The binder covers a patch of β-strands, an adjoining helix and nearby loops on the DUF1643 domain-containing protein of Humidesulfovibrio mexicanus. It is an 81-residue minibinder, and all structures and binding effects described here are computed, not measured.

Target: MLACFTPKEKAPEVHRSAIMAENDTRRYLLTRQWGYGWTVLFVGLNPSTANATHDDPTLRRLIGLARSWEGYGRLLVCNLFSLVSPDPKALLVHPDPVGPLNDFTIHTAVRESELVVAGWGAFRAARERAVQVLESGLLGSNVRCLGQNADGSPKHPLYLPRGVKPVPLEGV

Starting binder: NEEEKKKLRFKAFPLLQQAIIMAKIARYAASDDDEEGAKYLFNAVKDLKKRLKNADKSDDFKKIIKELEEIMKEIKKRFLN

Each design mutates the binder and is compared with the reference, the best design so far.

What does Tyr28→Ser do, given that the tyrosine lies against the target's Leu101 and Phe104?

Result: It is predicted to diminish binding. No reliable binding mode emerges, perhaps because small, polar serine covers this greasy patch poorly.

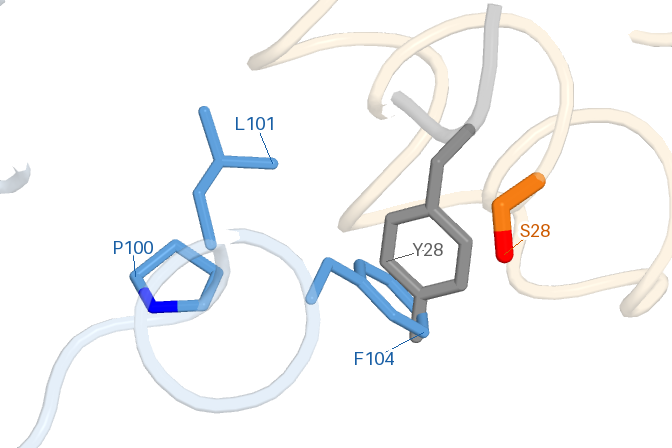
Tyr28→Ser near target Leu101 and Phe104, with the old side chain gray, the new one orange and target residues blue. Each close-up shows one of several predicted models, with close polar atoms joined by dashes; only those that persist from model to model count as bonds in the text.

How does Lys24→Ala fare, where lysine rests on target Thr108 and forms a salt bridge with Glu112?

Result: This design is expected to be a weaker binder. Its placement is uncertain, and the lost charge pair is a likely cause.

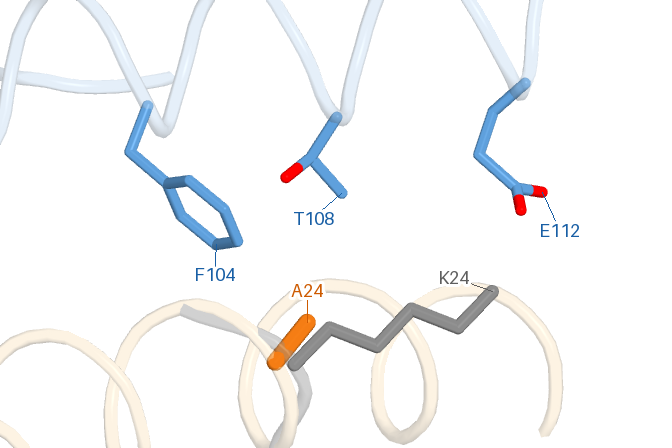
Lys24→Ala near target Thr108 and Glu112.

What about Lys24→His, at the same contact with target Thr108 and Glu112?

Result: It is inferior by the score, with no dependable pose. Histidine, shorter and mostly neutral, probably cannot replace the salt bridge.

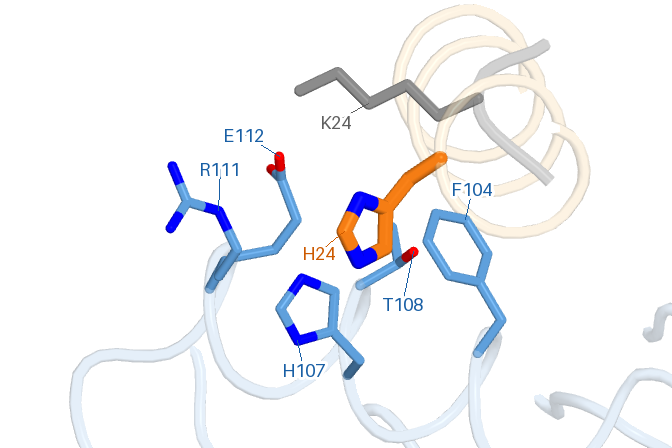
Lys24→His, overlaid on the reference pose, near target Thr108 and Glu112.

What happens with Tyr28→Ile, in place of the ring on target Leu101 and Phe104?

Result: Predicted binding diminishes. Isoleucine is nonpolar like the patch, and without a trustworthy pose the cause stays unclear.

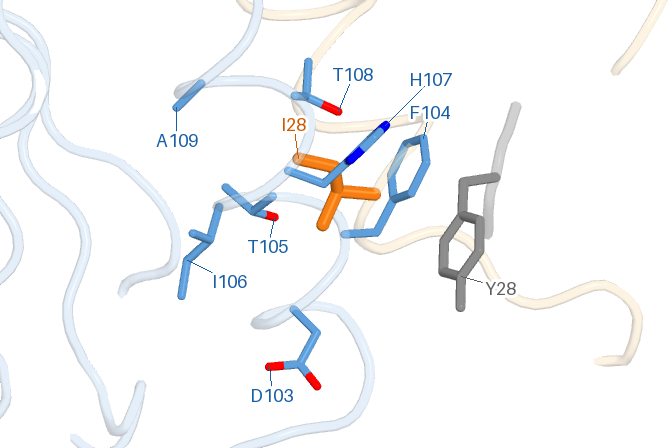
Tyr28→Ile, overlaid on the reference pose, near target Phe104 and Thr108.

How does Leu15→Lys affect a position that leans on the target's His15?

Result: A weaker binder is expected. The complex cannot be placed with confidence; a charged side chain may suit the histidine ring less well than leucine does.

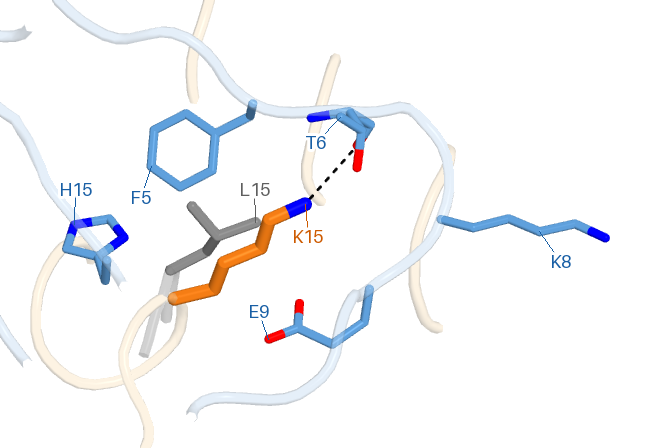
Leu15→Lys near target Lys8, Glu9 and His15.

What comes of Gln18→Asp, where glutamine touches target His15 and hydrogen-bonds to Ser17 and Thr31?

Result: The mutation is predicted to boost binding greatly and enters the reference. Aspartate hydrogen-bonds to both His15 and Ser17, suggesting that a short carboxylate fits these two donors well. Binder Tyr40 also reaches target Ala21, while binder Phe10 leaves target Val14.

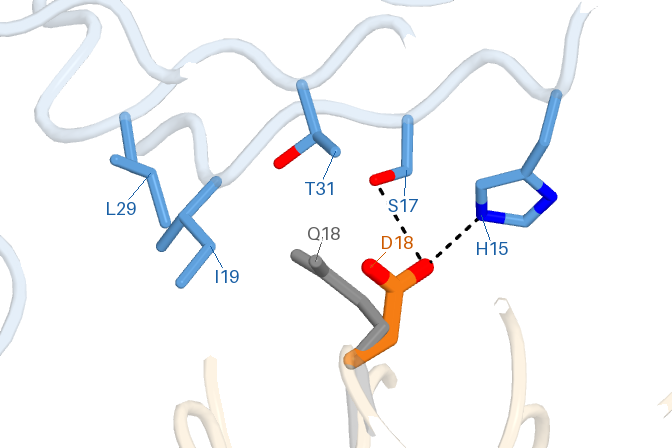
Gln18→Asp near target His15, Ser17 and Thr31.

What is the effect of Arg9→Ala, when the arginine only grazes target Tyr36?

Result: The design is far inferior by the score. Alanine makes no lasting target contact, and binder Tyr40 loses target Ala21. These small changes do not explain so large a drop.

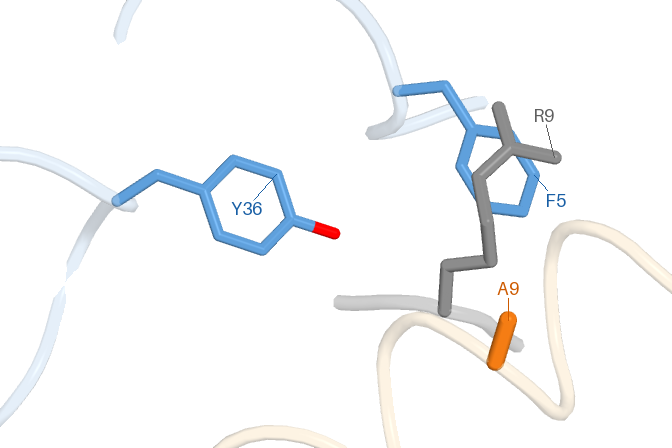
Arg9→Ala near target Phe5 and Tyr36.

How does Ile21→Phe play out, with isoleucine nestled against target Leu29, Leu76 and Glu112?

Result: It is expected to be a weaker binder. The ring keeps Leu29 and Glu112 and adds target Ile19, Thr105, Thr108 and Ala109, but loses Leu76, while binder Gln17 leaves target Arg74. Its bulk may force a poorer fit despite the wider contact.

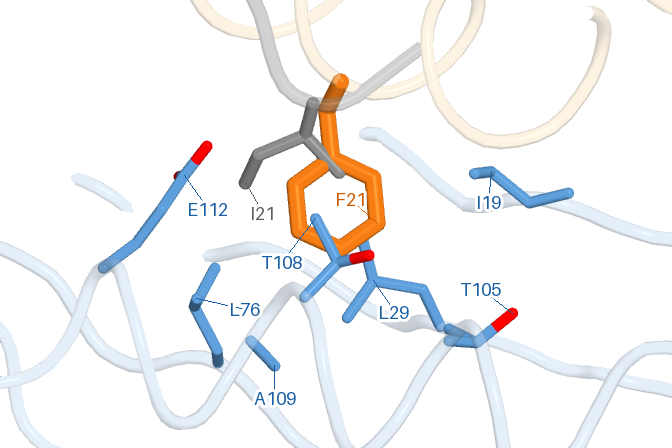
Ile21→Phe near target Ile19, Leu29, Leu76 and Glu112.

What does Lys24→His do now that Asp18 is present, with lysine still meeting target Thr108 and Glu112?

Result: Again it is predicted to diminish binding. Histidine merely brushes target Phe104 and Thr108 and forms no salt bridge, supporting the idea that the charge pair matters.

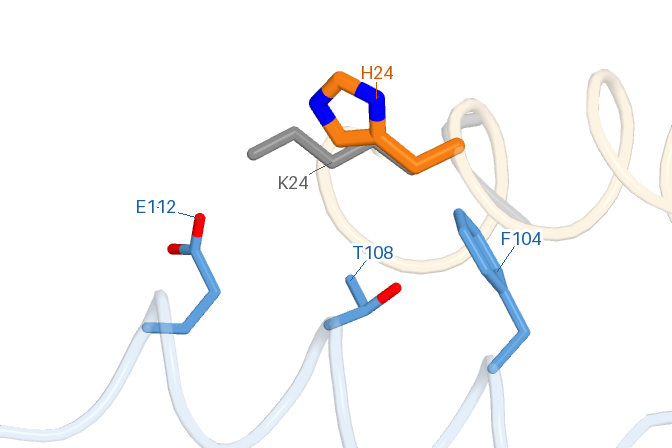
Lys24→His near target Phe104, Thr108 and Glu112.

What follows from Asp18→Asn, where aspartate hydrogen-bonds to target His15 and Ser17?

Result: A much weaker binder is expected. Asparagine still touches His15, but its hydrogen bonds go to target Gln33 and Arg74, and binder Ile21 loses target Leu29. Since the two side chains are similar in size, the carboxylate itself appears to be the advantage.

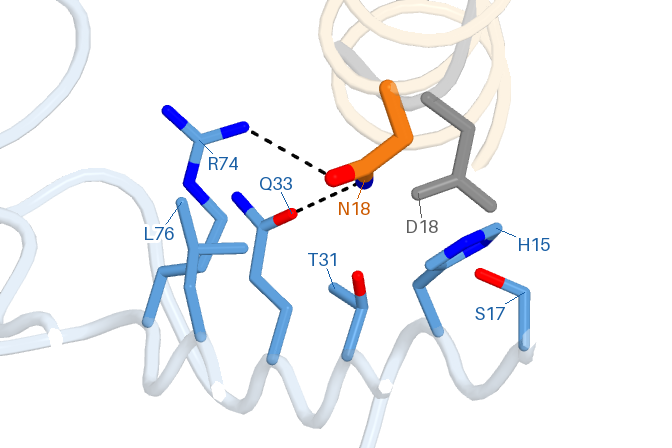
Asp18→Asn near target His15, Ser17, Gln33 and Arg74.

How does Asp33→Gly fare, at a binder position with no persistent target contact?

Result: It is superior by the score and joins Asp18 in the reference. Glycine makes no steady contact either, so the effect is presumably indirect. Binder Lys11 gains a salt bridge to target Glu13, binder Leu15 meets target His15, and binder Phe13 shifts from target Tyr36 to Leu2. The binder's Gln17 and Ile21 lose target Arg74 and Leu29, respectively.

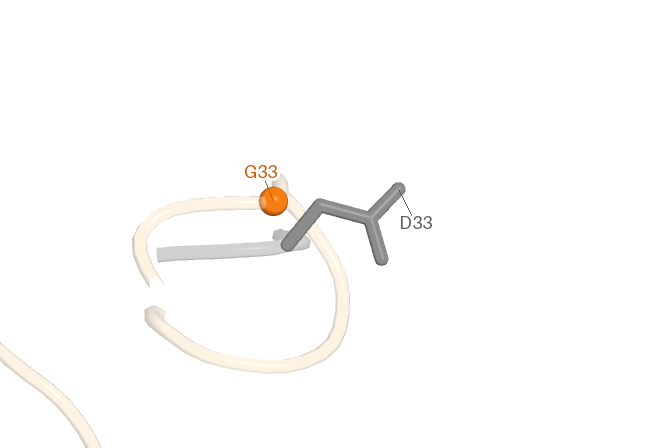
Asp33→Gly, with the old binder overlaid on the new pose and no target residue close enough to draw.

What about Gln17→Arg, where glutamine touches target Leu2 and hydrogen-bonds to Gln33?

Result: Predicted binding is about the same, so glutamine stays. Arginine keeps the hydrogen bond and lies along target Tyr36 and Arg74. Repulsion from Arg74 and the loss of binder Lys11's salt bridge may offset the added packing.

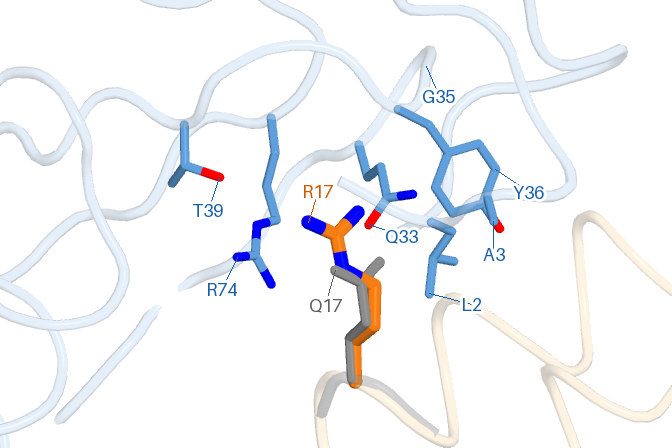
Gln17→Arg near target Gln33, Tyr36 and Arg74.

What does Phe13→Tyr do to a ring resting on target Leu2?

Result: The two designs are comparable by the score, and phenylalanine remains. Tyrosine keeps Leu2 and adds target Phe5; the hydroxyl seems tolerated but brings no clear benefit.

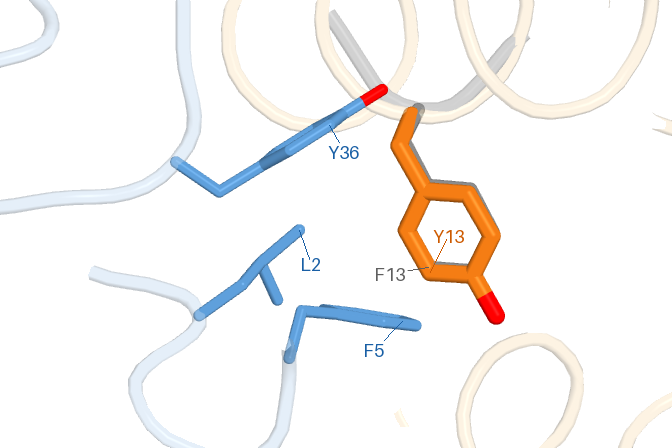
Phe13→Tyr near target Leu2, Phe5 and Tyr36.

How does Pro14→Ala turn out, with proline sitting against target His15 and Gln33?

Result: This design is expected to be a stronger binder and becomes the reference. Alanine keeps only His15, and the pose shifts. The binder's Phe13, Gln17 and Ile21 regain target Tyr36, Arg74 and Leu29, respectively, while contacts with target Leu2 and Glu13 disappear. Replacing proline restores a backbone NH, which may let the first helix settle better.

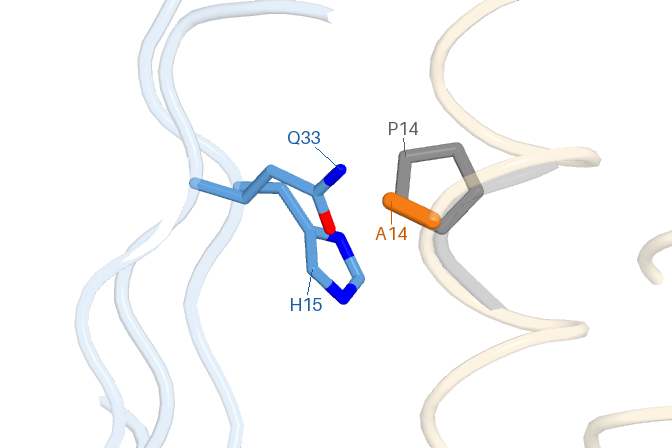
Pro14→Ala near target His15 and Gln33.

What happens with Ile25→Met, where isoleucine contacts target Phe104 and Thr105?

Result: Little change in binding is predicted, and isoleucine is kept. Methionine additionally reaches the target's Ile19, Tyr28 and Leu101. That gain may be cancelled in the binder's third helix, where Lys76 loses its salt bridge to target Asp24 and Leu80 loses target Ala21 and Glu22.

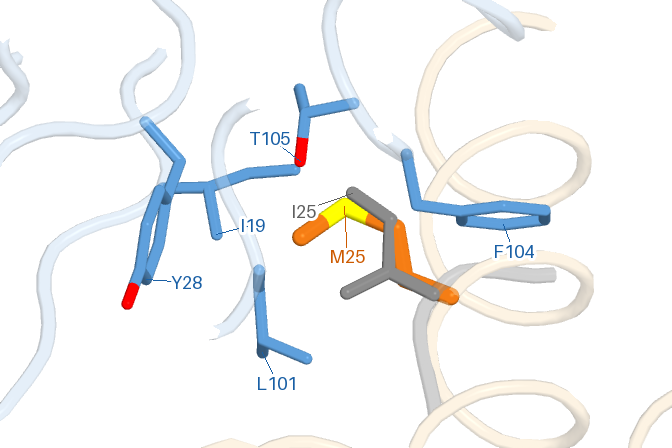
Ile25→Met near target Ile19, Tyr28, Leu101, Phe104 and Thr105.

And Tyr28→Val, with the binder's tyrosine still on target Leu101 and Phe104?

Result: The design is about level by the score, so tyrosine stays. Valine retains only Phe104. The ring is evidently dispensable here, perhaps because the mutations gained since the serine and isoleucine designs steady the rest of the interface.

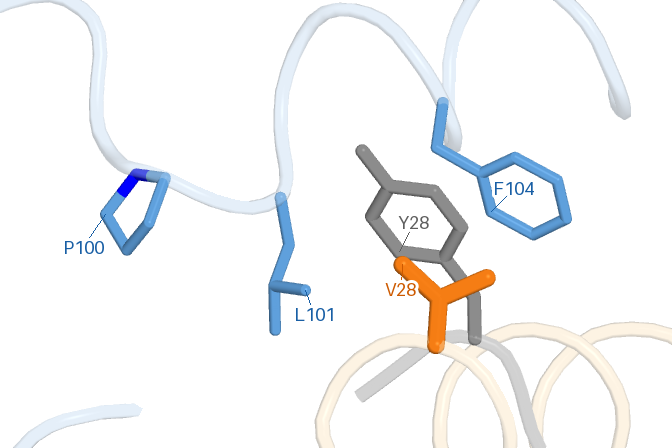
Tyr28→Val near target Pro100, Leu101 and Phe104.

The best design overall carries Pro14→Ala + Gln18→Asp + Asp33→Gly. It is expected to be a much stronger binder than the start, and its interface is modelled with confidence.

Final binder: NEEEKKKLRFKAFALLQDAIIMAKIARYAASDGDEEGAKYLFNAVKDLKKRLKNADKSDDFKKIIKELEEIMKEIKKRFLN

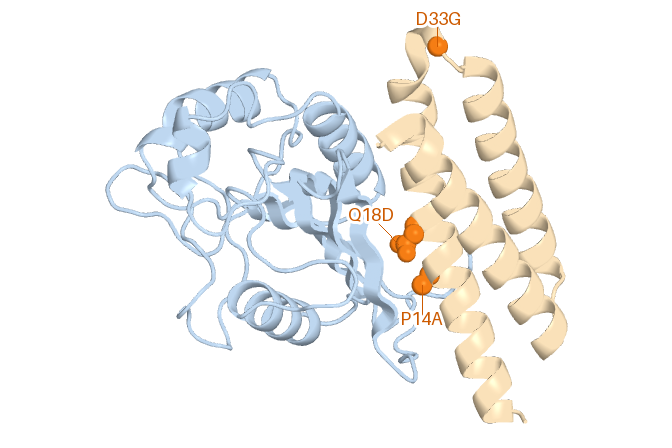
The final complex, with the target pale blue, the binder pale orange and the mutated side chains as orange spheres.

What does this target want from a binder? The predictions favor one long helix carrying most of the interface. Its clearest needs are aspartate at binder position 18, hydrogen-bonded to target His15 and Ser17, and lysine at 24, paired with target Glu112. Nonpolar side chains supply the packing: Leu15 against target His15, Ile21 against target Leu29, and Ile25 and Tyr28 on the target helix around Phe104. Binder Phe10 and Phe13 cover target Tyr36, while Lys76 and Leu80 in the third helix add contacts around the target's Glu22 loop.

The predictions also favor alanine over proline at binder position 14 and, for less obvious reasons, glycine at 33 and arginine at 9. Tyrosine at 13, arginine at 17, methionine at 25 and valine at 28 are tolerated in the later designs. They disfavor an amide at 18, alanine or histidine at 24, lysine at 15, phenylalanine at 21 and, at least in the starting design, serine or isoleucine at 28.